# Changing a nanobody's contacts with DNA primase, one mutant at a time

The target is DNA primase from Legionellales: MRNKMNRFKKKFNRDSLPNPGQYFREQGLKLTGGGEWKSALCPFHADTNPSLRLRLDSGGFRCMSCGVHGGDVLAFHMQLYKIDFITAAKQLGAWEDRP

Starting nanobody, numbered sequentially along the chain: QVQLVESGGGLVQSGDSLRLSCTASGRTISTYLVGWYRQAPGKRRELVADIFPLGGTNYADSVKGRFTISRDNTKDTVYLQMNSLKPEDTAVYYCNADNPVLREDYWGKGTQVTVSS

Every structure here is modelled, and whether a mutation strengthens, weakens or leaves binding unchanged is a computed prediction, not a measurement.

## D50->L/P53->E/L102->S/R103->A

This first mutant is predicted to bind far worse than the starting design, which therefore remains the template. In the template, D50 in CDR2 hydrogen-bonds to the target's Q91, and R103 in CDR3 reaches the backbone of the target's H45. P53 and L102 make only light contact. The mutant has no reliable modelled placement. A likely factor is that leucine and alanine side chains cannot form the hydrogen bonds that D50 and R103 make, though the four mutations can't be separated.

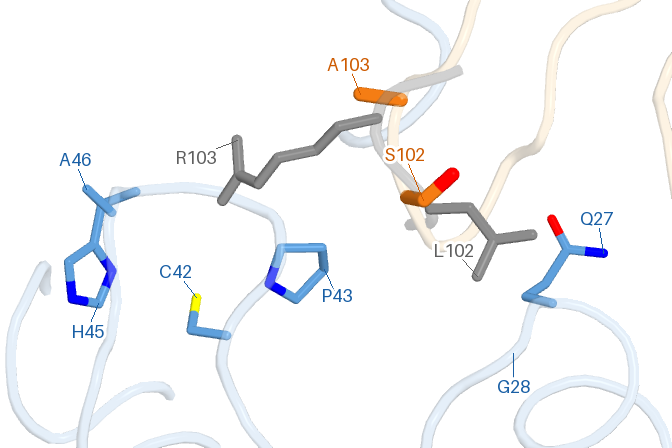
R103->A and L102->S laid onto the earlier pose, with the old side chains gray, the new ones orange and target residues including P43 and H45 blue. Only one of the repeated predictions is pictured each time, with dashes for its possible hydrogen bonds; only those that persist from model to model count as bonds in the text.

## T31->D/L54->G/D98->Y/V101->T

With these four mutations, the nanobody is predicted to bind far worse, and the template is unchanged. L54 in CDR2 sits against the target's P18, Q22, Y23 and E26, while V101 in CDR3 fills a spot lined by Q27, G28, L29, P43 and L80. T31 in CDR1 rests on E26, and D98 only grazes Y81. The model can't place the mutant dependably. Glycine has no side chain to replace leucine's greasy bulk, which may be part of the problem.

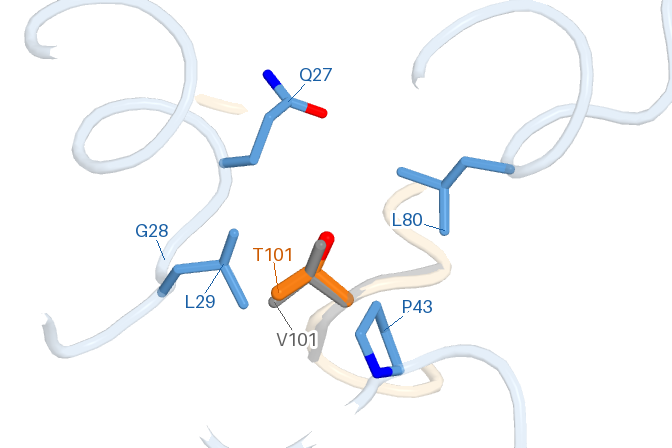
V101->T laid onto the earlier pose, beside the target's Q27, G28, L29, P43 and L80.

## L33->R/G56->R/D98->F/L102->E

The mutant is predicted to bind far worse than the template, which carries on as before. L33 in CDR1 lies against the target's Y81 and Q91, and G56 in CDR2 pairs with Q91, backbone to backbone. D98 and L102 are peripheral. No trustworthy arrangement emerges for the mutant. Perhaps arginine's size and charge suit neither tight position, but the set doesn't show which mutation matters most.

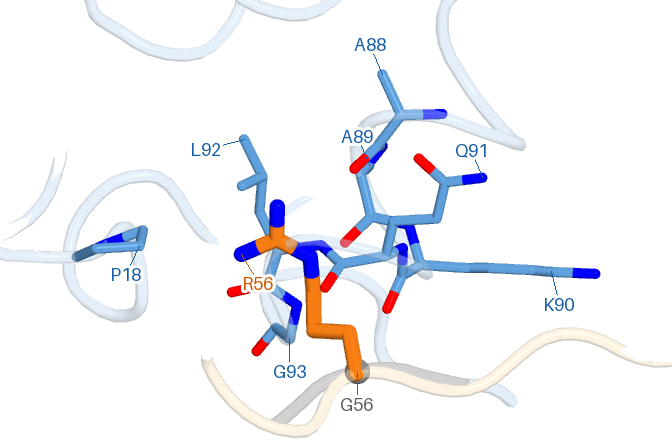
G56->R laid onto the earlier pose, near the target's K90, Q91, L92 and G93.

## T31->I/L33->M

This pair is predicted to bind better, and the mutant becomes the new template. M33 keeps L33's contacts with the target's Y81 and Q91, whereas I31 only brushes E26, where T31 had rested firmly. Elsewhere, R103 adds a hydrogen bond to the backbone of P43, but G56 loses its backbone bond to Q91 and V101 drops its contact with P43. With gains and losses mixed, the contacts don't settle why the prediction improves, or which mutation deserves credit.

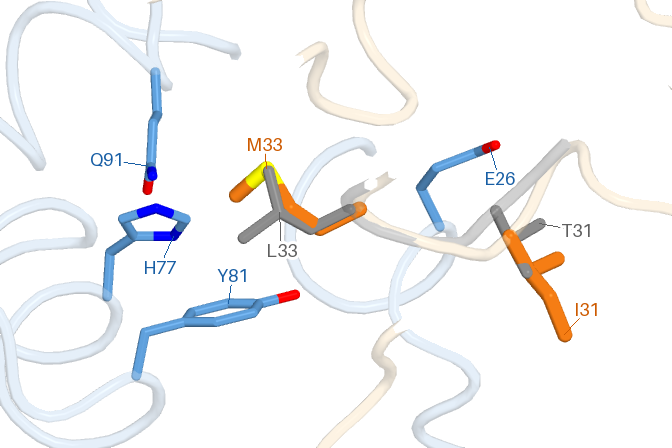
T31->I and L33->M, with the target's E26, H77, Y81 and Q91.

## S30->T/F52->L/L54->F/P100->Y

Together these mutations give a nanobody predicted to bind far worse than the new template, which is kept. F52 in CDR2 is the broadest contact of the four, touching the target's Y23, Q27, H77, Y81, Q91 and L92. L54 sits nearby, P100 in CDR3 meets L80 and Y81, and S30 skims E26. The mutant's pose is too uncertain to read. One plausible reason is that leucine lacks the aromatic ring F52 places among these residues.

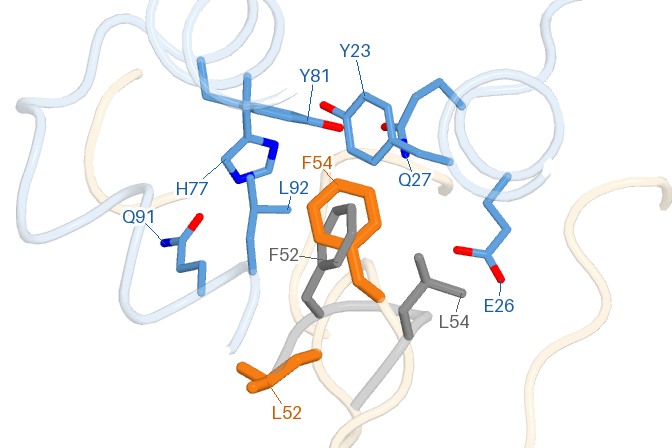
F52->L and L54->F, surrounded by the target's Y23, E26, Q27, H77, Y81, Q91 and L92.

## I31->L/F52->I/L54->F/D98->S

Here too the mutant is predicted to bind far worse, so the template stays put. I31 and D98 contribute only glancing contacts, with the target's E26 and Y81. F52 and L54 carry much more, and both change at once. The modelled complex has no dependable geometry. Isoleucine is greasy but not aromatic, so it may not replace F52's ring; the other three mutations could also contribute.

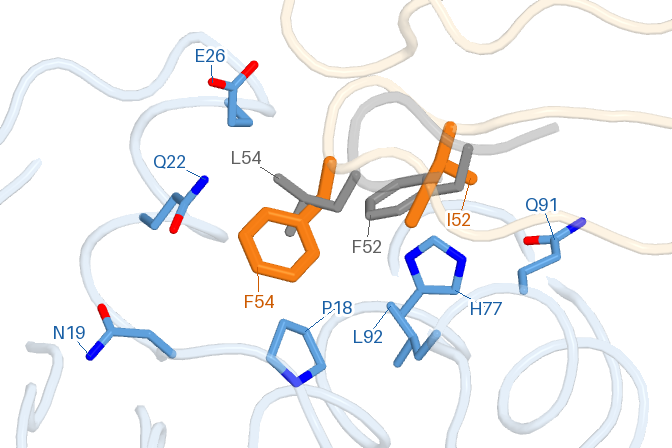
F52->I and L54->F, near the target's P18, Q22, E26, H77, Q91 and L92.

## T28->S/I31->T/P53->G/D105->N

The mutant is predicted to bind better than the template and takes its place. T31 returns and again rests on the target's E26. P53 had touched E26 as well, but G53 has no lasting contact. Neither T28 nor D105 meets the target before or after its mutation. V101 also regains P43. Possibly the small, polar threonine suits the spot beside charged E26 better than isoleucine, but the four mutations come together and none can claim the improvement.

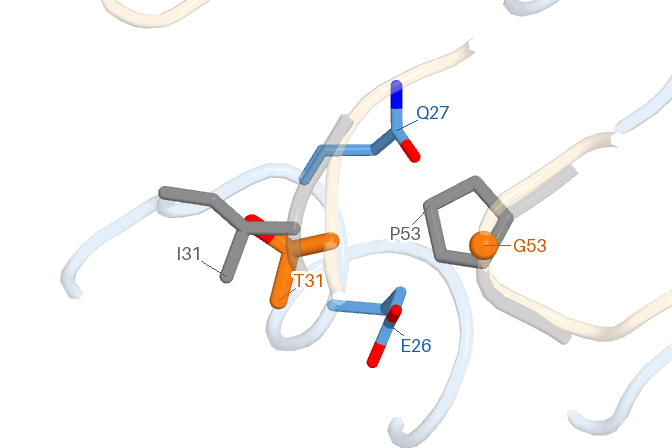
I31->T and P53->G, beside the target's E26 and Q27.

## N99->Y/P100->Q/L102->Q/R103->I

This CDR3 mutant is predicted to bind far worse than the updated template, which is retained. N99 hydrogen-bonds to the backbone of the target's Q27, and R103 to the backbones of P43 and H45. P100 sits on L80 and Y81, with L102 at the margin. The new loop can't be positioned with any certainty. Isoleucine cannot hydrogen-bond through its side chain, so losing R103's links is one likely cost.

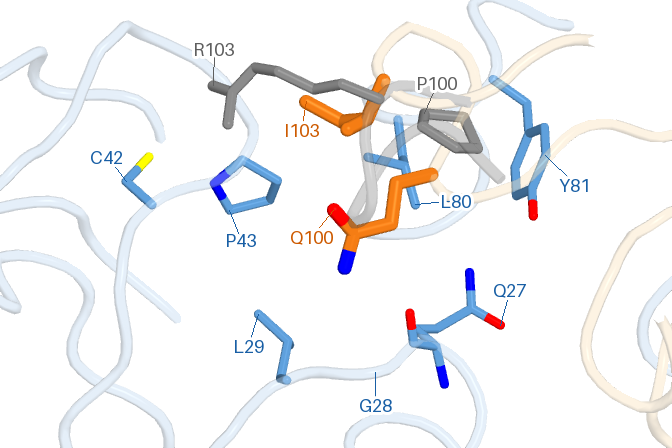
P100->Q and R103->I laid onto the earlier pose, near the target's Q27, P43, L80 and Y81.

## M33->L/G56->S

This double mutant is predicted to bind far worse, leaving the template in place. The modelled contacts are legible here. S56 gains a hydrogen bond to the backbone of the target's Q91, and T31 gains one to the backbone of E26. However, L33 touches only Y81, D50 loses all contact with Q91, and L54 moves off P18. The new bonds apparently don't repay the loss of D50's charged contact.

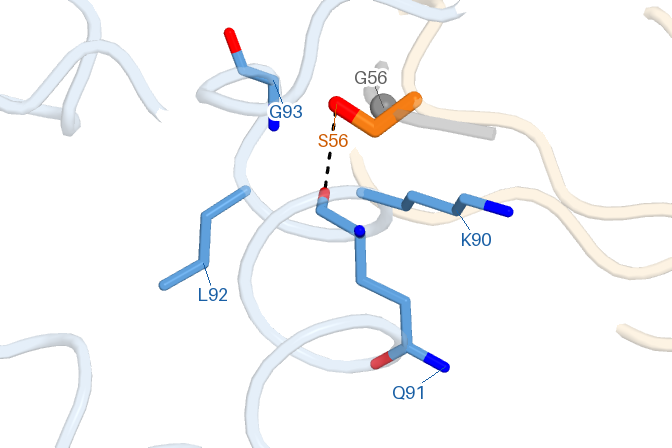
G56->S, with the target's K90, Q91, L92 and G93.

## D50->T/L54->E

The predicted binding of this mutant is far worse, and the template doesn't change. Both CDR2 residues lose their hold: T50 no longer reaches the target's Q91, and E54 meets none of the four residues that L54 covered. Glutamate's negative charge is probably a poor substitute for leucine in a patch that includes P18, Y23 and the like-charged E26. The share owed to each mutation remains unknown.

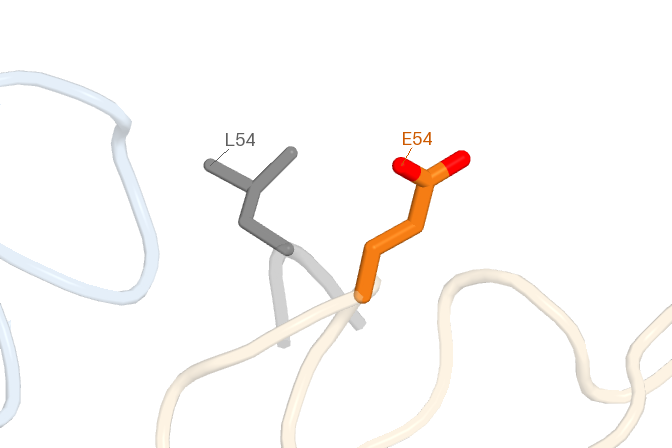
L54->E with the old binder laid onto the new pose, where no target residue is close enough to be drawn.

## G53->H/G56->T

Replacing both glycines gives a mutant predicted to bind far worse; the template survives. G53 makes no lasting contact, while G56 lies lightly along the target's K90, Q91 and G93. The mutant yields no interface that can be trusted. Both new side chains are bulkier than glycine, so crowding in CDR2 is a reasonable suspicion, though not one the contacts can confirm.

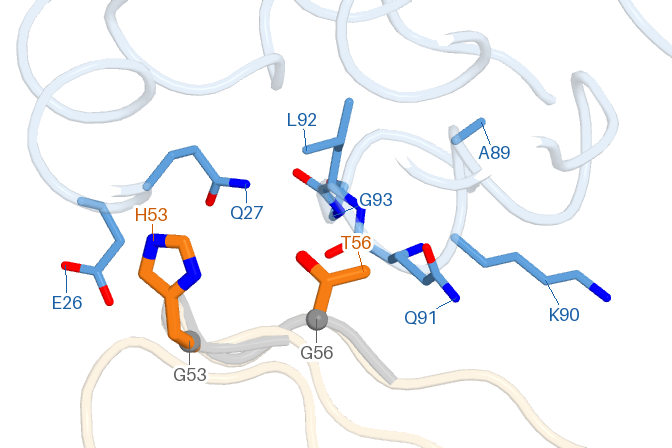
G53->H and G56->T laid onto the earlier pose, near the target's E26, Q27, K90, Q91 and G93.

## T31->R/F52->N/G53->H/G56->H

The quadruple mutant is predicted to bind far worse than the template, which stands. T31 gives up its place on the target's E26, and F52 its wide contact with Y23, Q27, H77, Y81, Q91 and L92. Two glycines also become histidines. The resulting pose is unresolved. Small, polar asparagine probably can't stand in for a large aromatic ring, but four simultaneous mutations leave the blame shared.

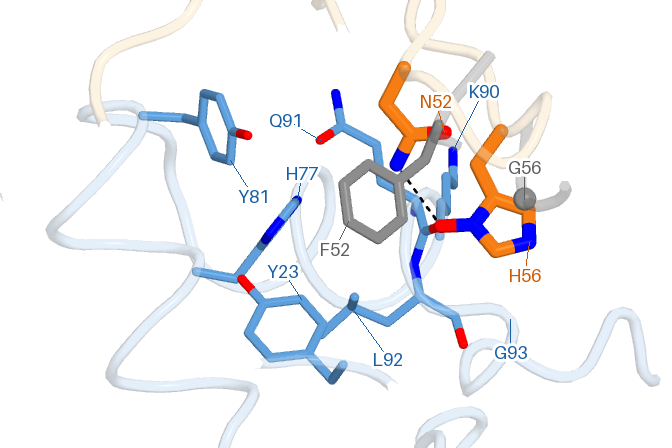
F52->N and G56->H, with the target's Y23, H77, Y81, K90, Q91 and L92.

## S30->K/P100->N

This pair is predicted to bind far worse, and the template is carried forward. S30 in CDR1 has no lasting contact in the template, whereas P100 in CDR3 sits against the target's L80 and Y81. The model offers no firm placement for the mutant. Asparagine is more polar than proline and may suit greasy L80 less well, but K30 could also be responsible.

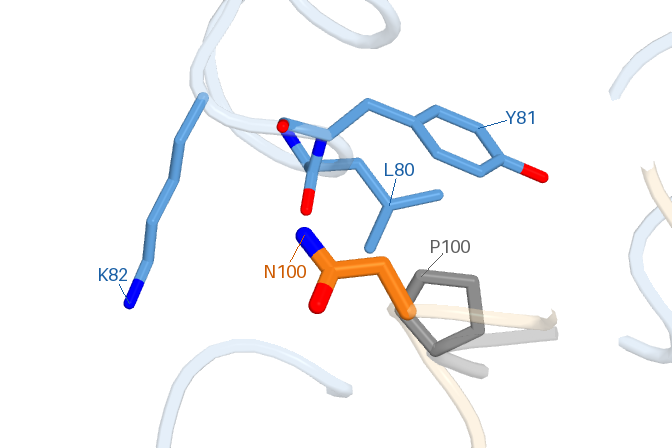
P100->N laid onto the earlier pose, beside the target's L80, Y81 and K82.

## D50->R/L54->I/G56->N/T57->G

This mutant is predicted to bind worse than the template, which remains in use. R50 only skims the target's Y81, I83 and Q91, and I54 and G57 make no lasting contact. In return, N56 sits on K90 and bonds to it backbone to backbone, while unmutated N58 shifts from K90 to T87 and hydrogen-bonds to Q91. K64 loses its salt bridge with D97. The new contacts seemingly fall short of replacing those lost.

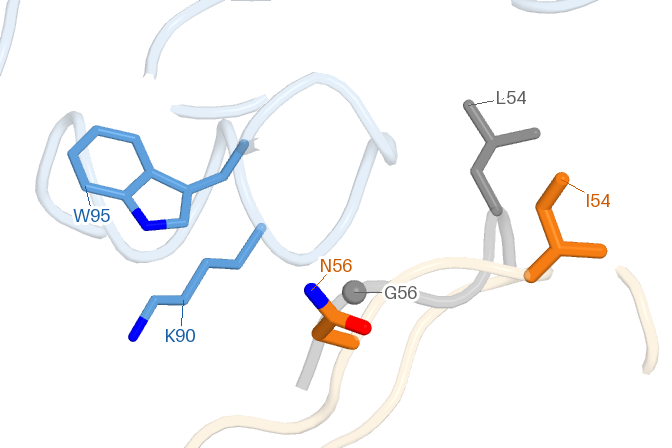
L54->I and G56->N with the old binder laid onto the new pose, near the target's K90 and W95.

## M33->L/G53->P

Returning both positions to their starting residues gives predicted binding far worse than the template's, so M33 and G53 stay. Yet L33 still touches the target's Y81 and Q91, and P53 even adds contact with E26. The listed contacts therefore don't explain the drop. They do show that an extra contact need not mean better predicted binding.

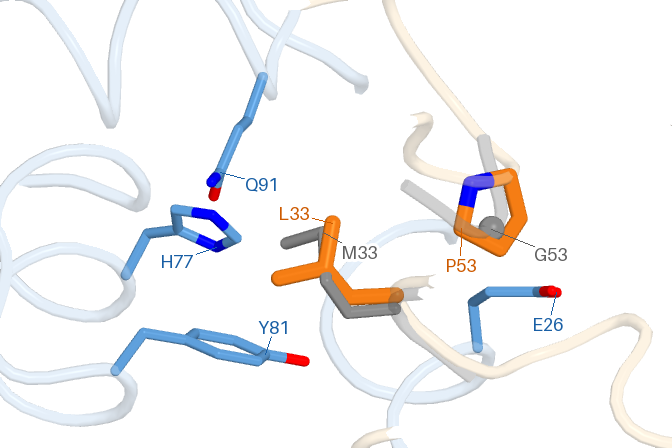
M33->L and G53->P, with the target's E26, H77, Y81 and Q91.

## S30->Y/M33->Q/F52->L/L54->F

Here the mutant is predicted to bind far worse, and the template holds. Three of the mutated residues, M33, F52 and L54, belong to the nanobody's greasy contact surface; S30 does not steadily touch the target. The mutant's position is left undefined. Glutamine is more polar than methionine, and leucine lacks F52's ring, so either could weaken the fit around the target's Y81.

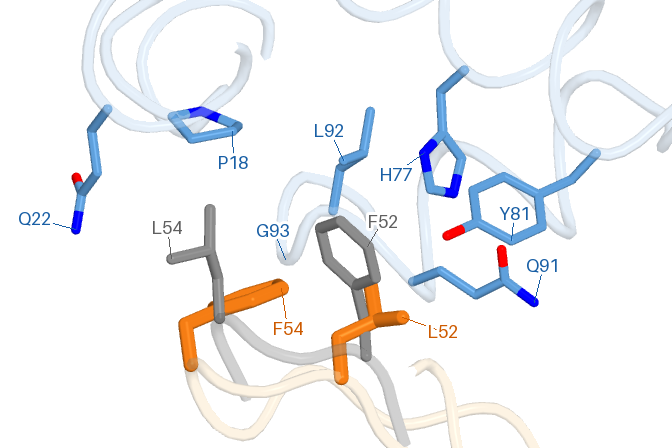
F52->L and L54->F laid onto the earlier pose, near the target's P18, Q22, H77, Y81, Q91 and L92.

## D50->E/F52->Y/G56->S/T57->I

Even with two conservative swaps, this mutant is predicted to bind far worse, and the template is kept. E50 preserves D50's charge and Y52 preserves F52's ring, but each side chain is larger. G56 and T57, which lightly touch the target's K90 and Q91, gain bulk too. The model finds no secure placement. Added size in a close-fitting loop is a possible cause.

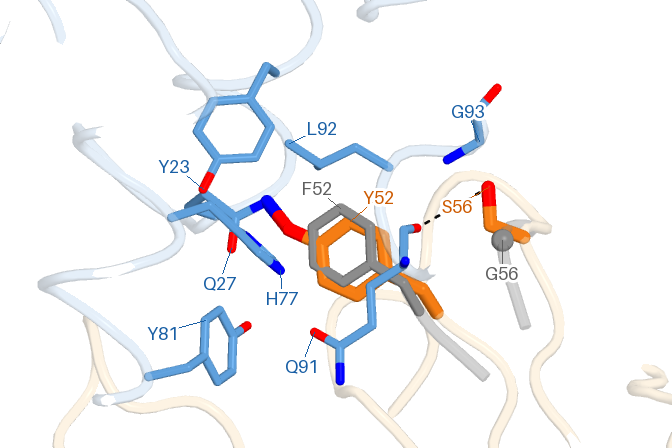
F52->Y and G56->S, with the target's Y23, Q27, H77, Y81, Q91 and L92.

## F52->L/G53->K/G56->Y/N58->S

The last mutant is predicted to bind far worse than the template, which is unchanged. F52 loses its ring, both glycines receive large side chains, and N58, which rests on the target's K90, becomes the shorter serine. No interpretable interface results. Loss of the aromatic ring may again matter, but this set cannot isolate it.

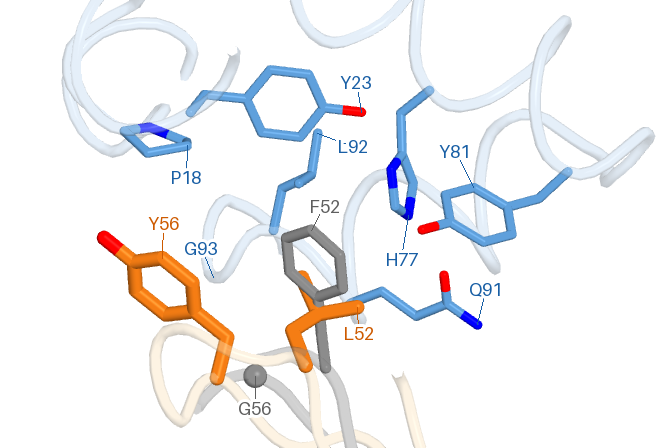
F52->L and G56->Y, near the target's P18, Y23, H77, Y81, Q91 and G93.

## The final design

The best design is the T28->S/I31->T/P53->G/D105->N mutant. Relative to the start, it carries T28->S/L33->M/P53->G/D105->N, and it is predicted to bind far better.

Final nanobody: QVQLVESGGGLVQSGDSLRLSCTASGRSISTYMVGWYRQAPGKRRELVADIFGLGGTNYADSVKGRFTISRDNTKDTVYLQMNSLKPEDTAVYYCNADNPVLRENYWGKGTQVTVSS

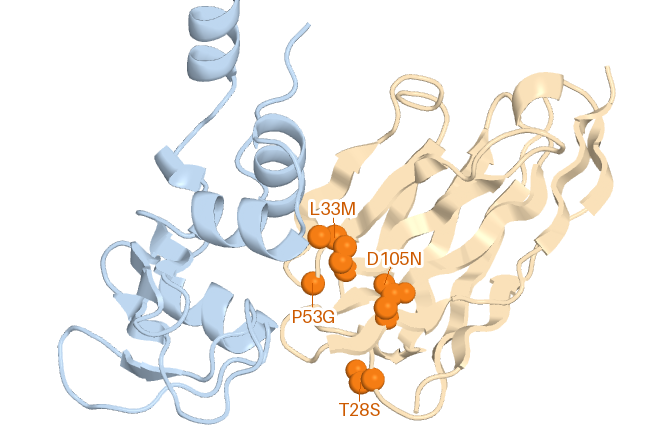
The whole final complex, with the target pale blue, the binder pale orange and the side chains that differ from the start shown as orange spheres.

## What this target wants from a binder

The predictions favor a greasy CDR2 center. F52 should stay phenylalanine: leucine, isoleucine, asparagine and tyrosine all appear in losing mutants. L54 likewise does best as leucine, with glycine, phenylalanine, glutamate and isoleucine all faring worse. Beside them, D50 supplies a compact negative charge for the target's Q91, and no tested replacement keeps pace. At position 33, methionine is favored over leucine, arginine and glutamine.

Small residues appear to suit the edges. Threonine at 31 rests well on E26, although isoleucine there was part of an improvement. Glycine is favored at 53 and 56, where bulkier residues accompany poorer predictions.

In CDR3, the predictions favor keeping N99 and R103 for their hydrogen bonds to the target's backbone, and P100 and V101 for contact around L80. Avoid trading these away for peripheral gains. Because every mutant combines several mutations, these are preferences for whole sets, not proven effects of single residues.